# Design review of a minibinder against FlhE

The target was the flagellar protein FlhE from Pectobacteriaceae, possibly one domain of it: MIKPCALLLLLATQTAQAVDGSWDGEGANLVISQRGIAKASPVMRAKGNTPPGHVITSVYWRYKLQTTPPRGLQVALCSAGLCVPLEGGSGSTRALQGVDAGNPLYLLYHLPGKGPIKPPVRVLTYQLLVNYSQRQ

The starting design was a minibinder of 80 residues: SEERREKLRQQLIEEAKQFYKELVKRYEEGKVDDEFYEELKEFIFDLKEAAEAGNLSEEELFIKLSELRYSMMWFLKDFQ

Modelled complex:
Amino acid sequence: MIKPCALLLLLATQTAQAVDGSWDGEGANLVISQRGIAKASPVMRAKGNTPPGHVITSVYWRYKLQTTPPRGLQVALCSAGLCVPLEGGSGSTRALQGVDAGNPLYLLYHLPGKGPIKPPVRVLTYQLLVNYSQRQ
Amino acid sequence: SEERREKLRQQLIEEAKQFYKELVKRYEEGKVDDEFYEELKEFIFDLKEAAEAGNLSEEELFIKLSELRYSMMWFLKDFQ
Repeated sequence: MIKPCALLLLLATQTAQAVDGSWDGEGANLVISQRGIAKASPVMRAKGNTPPGHVITSVYWRYKLQTTPPRGLQVALCSAGLCVPLEGGSGSTRALQGVDAGNPLYLLYHLPGKGPIKPPVRVLTYQLLVNYSQRQ
Repeated sequence: SEERREKLRQQLIEEAKQFYKELVKRYEEGKVDDEFYEELKEFIFDLKEAAEAGNLSEEELFIKLSELRYSMMWFLKDFQ
């Protein structure tokens, strides 16, 4: 026979547990002009305090180039010097899972080779949505 | 923190010196042409000089260190 008290206790513990959240960041007009020299965006950060003891679970990204991506474009998402590769102009990654939820993030662009990029690669807009939850 | 900032500042200086050493090696081996050598040298020295001036925030140091490291990683891959 199922006791109602046992089910109620499970609901109470789960409601006390869930302080999940997100923050977003954005920017515009990043220009990459030289092959072989990486270019970072300005940092993106939460507008308010993130809860202590919370860590990133996933990051959704999107960026839009003025033109089609040149062959070999490399893009990374970085936090405090830890950089993870991104594939394509949008997607989701768990590669920063466990990083403090309050850490600023930035994008890093690189084209292999040497010499000026003609025309330069222009990132018209870039956006992040950073999901976080309490550290296990 | 000021300790972390100073550590990052010293890392940027040290790694800029290392990248320049690797650049010179490949330049002397004929693997890097004059134009690219001068462009990378300017990039590396601009970062090193910014760190030496001592006025970069912790966040600015992380960004510049990432640019240097990523550029060096691909340089070593492309110009073995």

The site on FlhE combined a strand surface, including Tyr106, Leu108 and His110, with loop residues from Gln34 to Arg45 and from Leu111 to Gly115. The binder's third helix lay across the strands and the first of these loops, while its second helix touched target Ile37 and Lys114. All structures were computer models, and every effect on binding was predicted from them, not measured.

## 1. Tryptophan 74 to methionine

Changing binder tryptophan 74 to methionine was expected to help, and the variant became the current lead. On the third helix, Trp74 had rested against target Gln74 and His110. Met74 kept only His110, while binder Tyr70 gained a hydrogen bond to target Gln74. The slimmer, flexible side chain may have let its neighbor settle more comfortably.

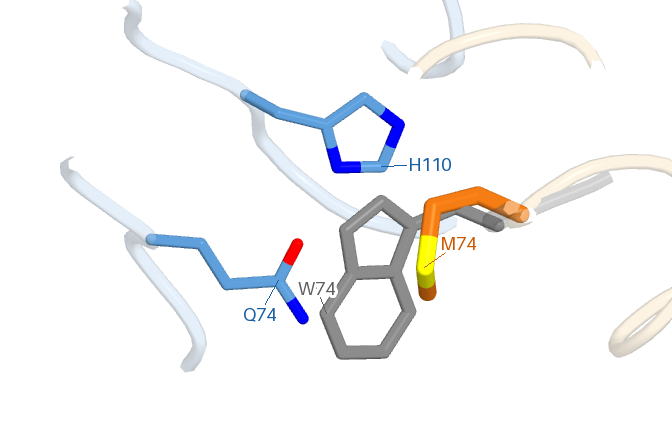
Binder tryptophan 74 (gray) to methionine (orange), with target Gln74 and His110 in blue. Dashes in these pictures mark polar contacts in a single prediction; the text counts only contacts that most of the models share.

## 2. Isoleucine 63 to valine and tyrosine 70 to phenylalanine

Swapping isoleucine 63 to valine and tyrosine 70 to phenylalanine, both on the third helix, gave a large predicted loss. The shorter Val63 still touched target Tyr106 but no longer reached Val43. Phe70 kept the ring's packing but lacked the hydroxyl that had bonded to target Gln74. Binder Asp33 also stopped packing against target Lys114. Either swap could have been responsible, and neither was kept.

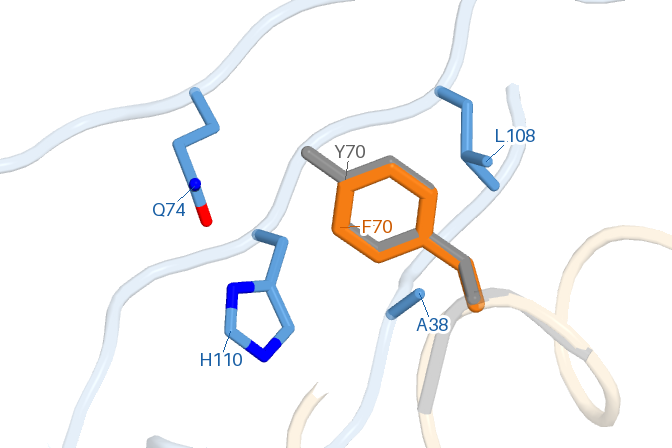
Binder tyrosine 70 to phenylalanine, with target Ala38, Gln74, Leu108 and His110.

## 3. Serine 66 to phenylalanine

Serine 66 to phenylalanine was strongly disfavored by the calculation. Midway along the third helix, Ser66 had sat against target Tyr106 and hydrogen-bonded to it. The variant could not be placed reliably, so its contacts were unknown. A phenyl ring cannot make that bond and was probably too bulky for so close an approach.

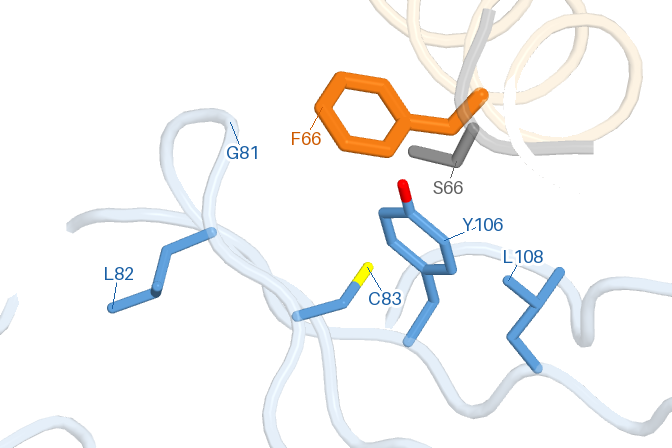
Binder serine 66 to phenylalanine, with target Gly81, Leu82, Cys83, Tyr106 and Leu108.

## 4. Arginine 4 to proline and phenylalanine 62 to tyrosine

Together, arginine 4 to proline and phenylalanine 62 to tyrosine produced a predicted gain, and both joined Met74 in the current lead. Position 4, on the first helix, had no consistent contact with FlhE before or after. On the third helix, Tyr62 preserved the contact with target Ala80 and the backbone hydrogen bond to Tyr106, and also reached Gly81.

Further along, binder Tyr70 met target Cys83 but gave up its Ala38 contact and its bond to Gln74. Binder Met74 reached target Gly36, and binder Asp78 bonded to the backbone of target Gly113. Location made Tyr62 the likelier contributor, but neither swap was tested alone.

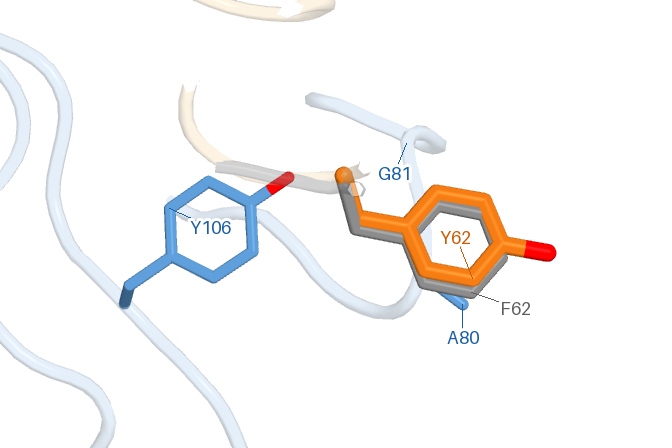
Binder phenylalanine 62 to tyrosine, with target Ala80, Gly81 and Tyr106.

## 5. Tyrosine 62 to alanine and methionine 74 to tryptophan

Combining tyrosine 62 to alanine with methionine 74 to tryptophan was expected to reduce affinity sharply. Ala62 lost target Gly81, and Trp74 exchanged target Gly36 and Leu111 for Gln74. Binder Tyr70 left target Cys83, and binder Asp78 lost its bond to target Gly113. Removing one ring and restoring another may both have cost something, but their shares could not be separated.

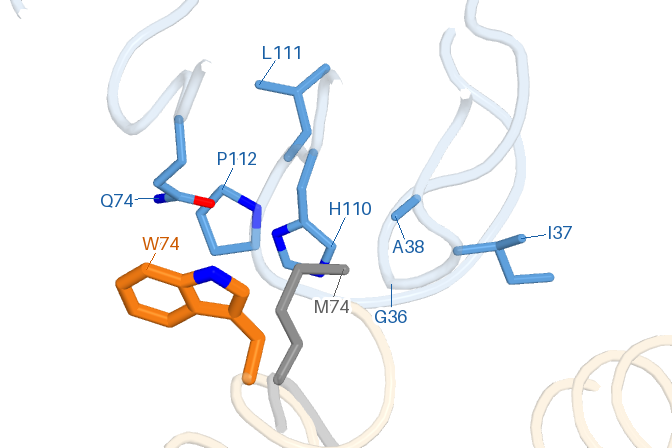
Binder methionine 74 to tryptophan, with target residues including Gly36, Gln74, His110 and Leu111.

## 6. Glutamate 59 to lysine

Glutamate 59 to lysine was predicted to be very harmful. Early in the third helix, Glu59 had formed a salt bridge with target Arg45 and touched Val43 and Pro104. Lys59 put a positive charge beside that arginine, making repulsion the likely cause. The binder's recently gained contacts with target Cys83, Gly36 and Gly113 also disappeared.

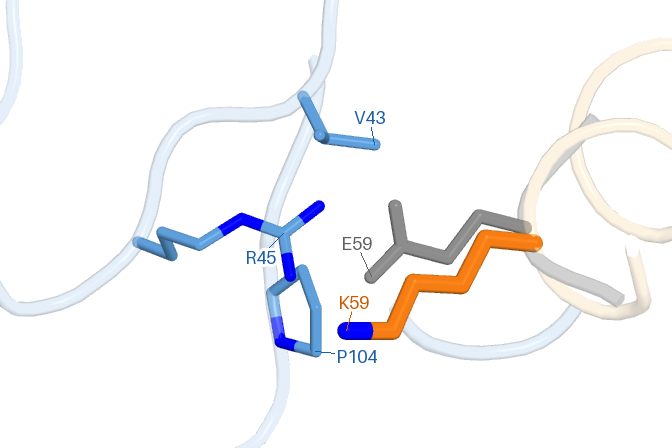
Binder glutamate 59 to lysine, with target Val43, Arg45 and Pro104.

## 7. Tyrosine 62 to asparagine

Tyrosine 62 to asparagine brought a large predicted loss. Asn62 retained target Ala80 and the backbone bond to Tyr106 but fell short of Gly81, and the binder again lost its hold at target Cys83, Gly36 and Gly113. This single swap suggested that a small polar side chain could not replace the broad surface of the ring.

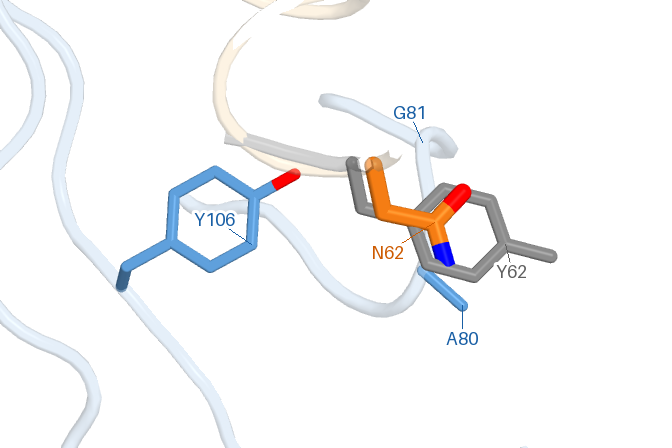
Binder tyrosine 62 to asparagine, with target Ala80, Gly81 and Tyr106.

## 8. Glutamate 67 to tyrosine

Changing glutamate 67 to tyrosine was expected to hurt badly. From the third helix, Glu67 had lain along target Ala38, Lys39 and Ala40 and hydrogen-bonded to the Ala40 backbone. No dependable binding arrangement emerged with tyrosine. A rigid ring plausibly could not follow this loop as the flexible glutamate had.

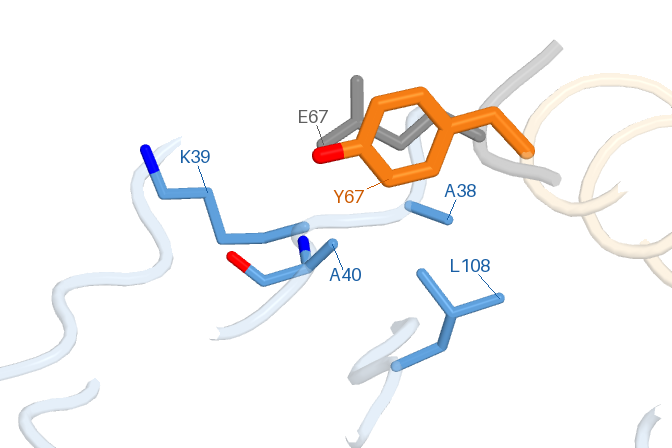
Binder glutamate 67 to tyrosine, with target Ala38, Lys39, Ala40 and Leu108.

## 9. Serine 71 to tryptophan

Serine 71 to tryptophan was heavily disfavored by the calculation. One helical turn beyond Glu67, binder Ser71 had hydrogen-bonded to the backbone of target Ala38. The variant's position on FlhE was uncertain, but a gap narrow enough for serine to bridge probably had no room for an indole.

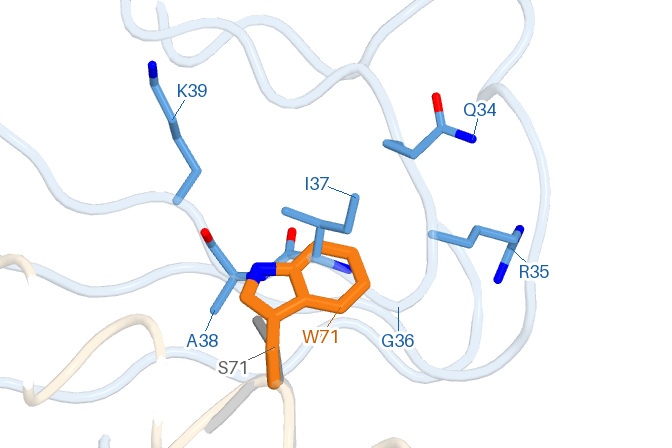
Binder serine 71 to tryptophan, overlaid on the earlier design's pose, with target Gln34 through Lys39.

## 10. Glutamate 39 to tyrosine

Glutamate 39 to tyrosine was predicted to be harmful. On the second helix, Glu39 had only grazed target Gln34 and Ile37. Tyr39 hydrogen-bonded to target Gln34 and the Arg35 backbone, and lay against Gln34, Ile37, Lys114 and Gly115. Binder Tyr70 picked up target Ala38 and Gln74, but the third helix lost its contacts at target Cys83, Gly36 and Gly113. The local gains may have come at the expense of that helix's fit.

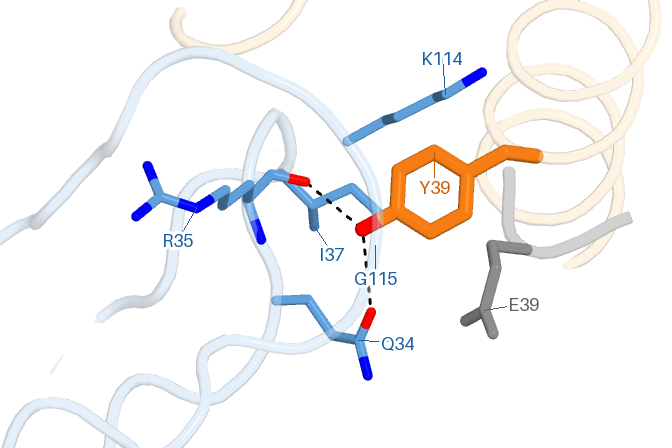
Binder glutamate 39 to tyrosine, with target Gln34, Arg35, Ile37, Lys114 and Gly115.

## 11. Tyrosine 62 to glutamate

Swapping tyrosine 62 to glutamate was expected to reduce affinity greatly. Glu62 kept target Ala80 but lost both Gly81 and the backbone bond to Tyr106. The more distant contacts with target Cys83, Gly36 and Gly113 went too. A carboxylate seemed a poor substitute for an aromatic ring on this uncharged patch.

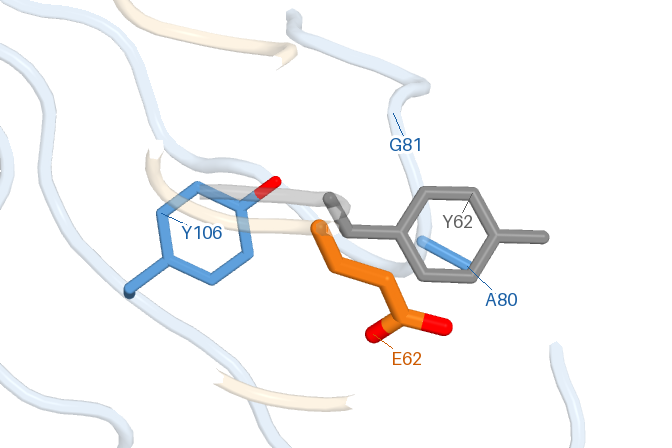
Binder tyrosine 62 to glutamate, with target Ala80, Gly81 and Tyr106.

## 12. Leucine 40 to phenylalanine and aspartate 78 to leucine

The pairing of leucine 40 to phenylalanine with aspartate 78 to leucine was predicted to be harmless but no improvement, so the current lead stood. Phe40, on the second helix, touched target Gly36 as well as Ile37. Leu78, on the third, replaced the hydrogen bond to target Gly113 with packing against Gly113 and Lys114. Binder Glu39 gained target Gln34, while binder Asp33 lost its salt bridge to target Lys114. These changes may have roughly cancelled.

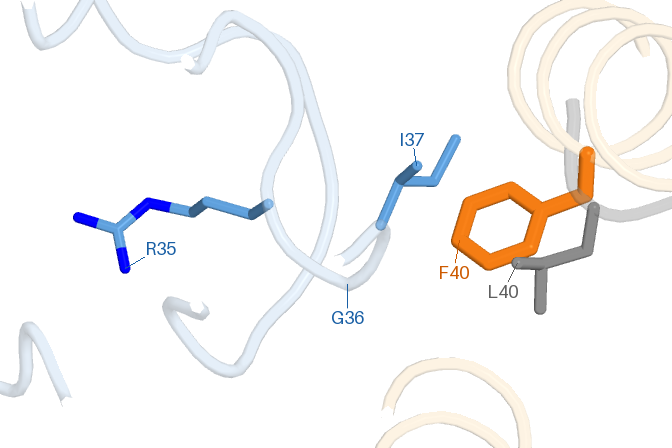
Binder leucine 40 to phenylalanine, with target Arg35, Gly36 and Ile37.

## 13. Glutamate 39 to tyrosine and serine 66 to valine

Glutamate 39 to tyrosine together with serine 66 to valine gave a predicted loss. Tyr39 hydrogen-bonded to target Gln34 and the backbones of Arg35 and Gly115, and binder Glu35 gained a salt bridge to target Lys114. Val66, lacking a hydroxyl, still touched target Tyr106 but lost the bond to it and the contact with Leu108.

Binder Tyr62 traded target Ala80 and its backbone bond to Tyr106 for Val43, and binder Leu40 left target Ile37. Since Tyr39 had already been disfavored alone, the effect of Val66 remained unclear.

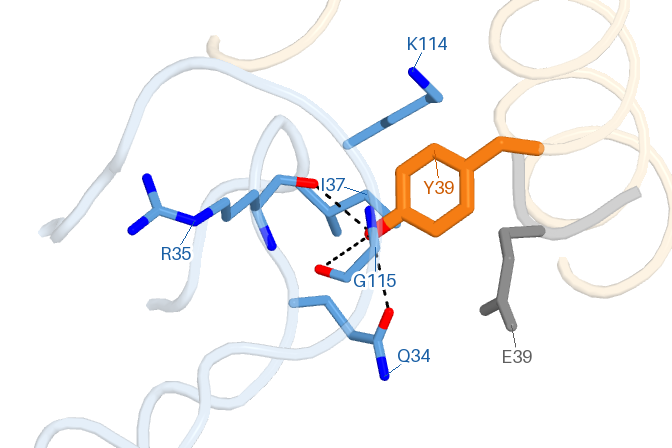
Binder glutamate 39 to tyrosine in the double variant, with target Gln34, Arg35, Ile37, Lys114 and Gly115.

## 14. Glutamate 67 to methionine

Glutamate 67 to methionine was expected to hurt. Met67 touched only target Ala40, losing the bond to its backbone and the contacts with Ala38 and Lys39. The predicted penalty was smaller than with tyrosine, suggesting that a flexible chain fitted better than a ring but needed the carboxylate to hold the loop.

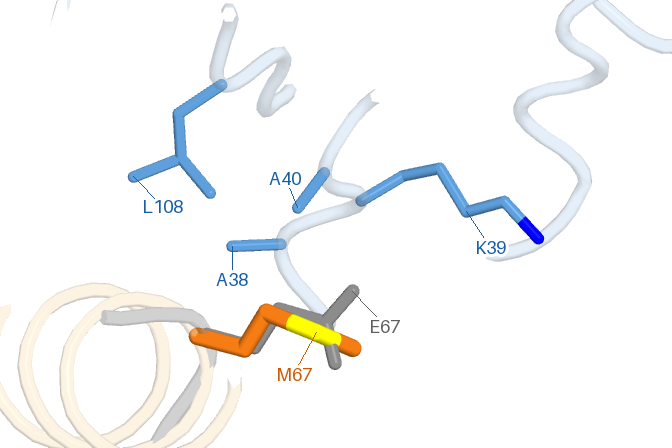
Binder glutamate 67 to methionine, with target Ala38, Lys39, Ala40 and Leu108.

## 15. Phenylalanine 36 to histidine

Phenylalanine 36 to histidine was favored by the calculation and entered the current lead. At this second-helix position, both rings rested against target Lys114, and the only new contact was between binder Glu39 and target Gln34. A more polar ring may have suited the charged lysine, but the contacts did little to explain the gain.

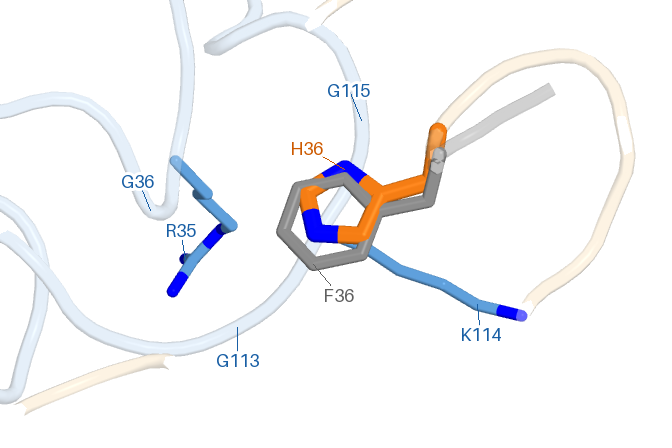
Binder phenylalanine 36 to histidine, with target Arg35, Gly36, Gly113, Lys114 and Gly115.

## 16. Glutamate 59 to valine

Glutamate 59 to valine was expected to reduce affinity and was not kept. Val59 retained target Pro104 but lost Val43 and the Arg45 salt bridge, and binder Ile63 lost target Pro42 and Val43. Removing the charge appeared less costly than reversing it, consistent with an electrostatic role for Glu59.

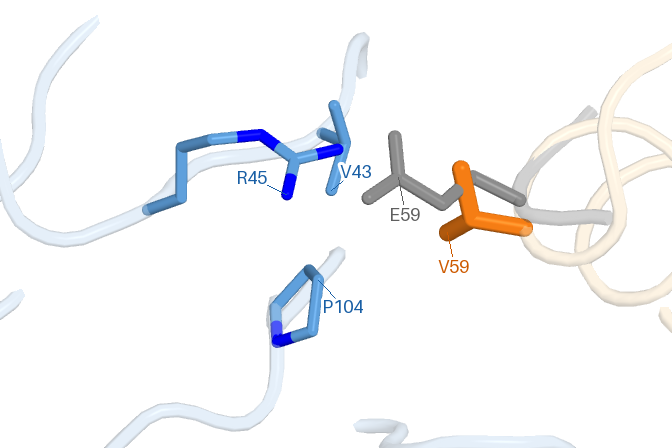
Binder glutamate 59 to valine, with target Val43, Arg45 and Pro104.

## The final design

Variant 15 was the best overall, a large predicted gain over the start with a confidently modelled interface. It carried arginine 4 to proline, phenylalanine 36 to histidine, phenylalanine 62 to tyrosine and tryptophan 74 to methionine.

Its sequence was: SEEPREKLRQQLIEEAKQFYKELVKRYEEGKVDDEHYEELKEFIFDLKEAAEAGNLSEEELYIKLSELRYSMMMFLKDFQ

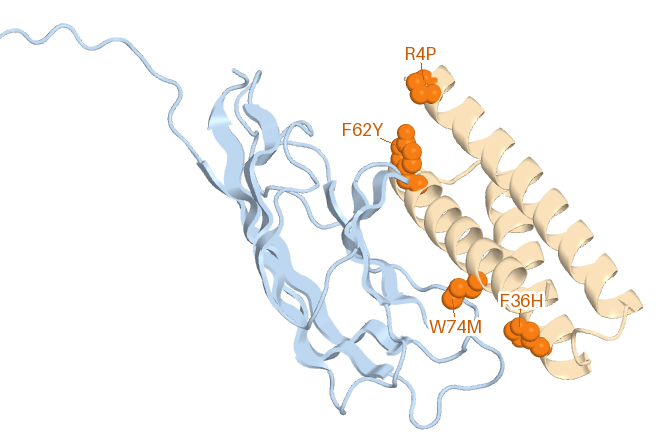
The final complex, with FlhE pale blue, the binder pale orange and the side chains that differ from the start as orange spheres.

## What FlhE wants from a binder

The predictions favored an interface carried mainly by the binder's third helix. They preferred glutamate at 59 opposite target Arg45, an aromatic ring at 62 over target Ala80 and Gly81, and glutamate at 67 to bond with the target's Ala40 backbone. Small, hydrogen-bonding serines suited 66 and 71, and flexible methionine outdid tryptophan at 74. Binder Ile63 and Tyr70 looked worth preserving, though they were only changed together. On the second helix, histidine was preferred to phenylalanine at 36, beside target Lys114.

The calculations disfavored large rings at binder positions 66, 67 and 71, loss of the acid at 59 or 67, and small polar or acidic replacements at 62. They also disfavored tyrosine at 39, whose added contacts came with losses along the third helix both times it was tried.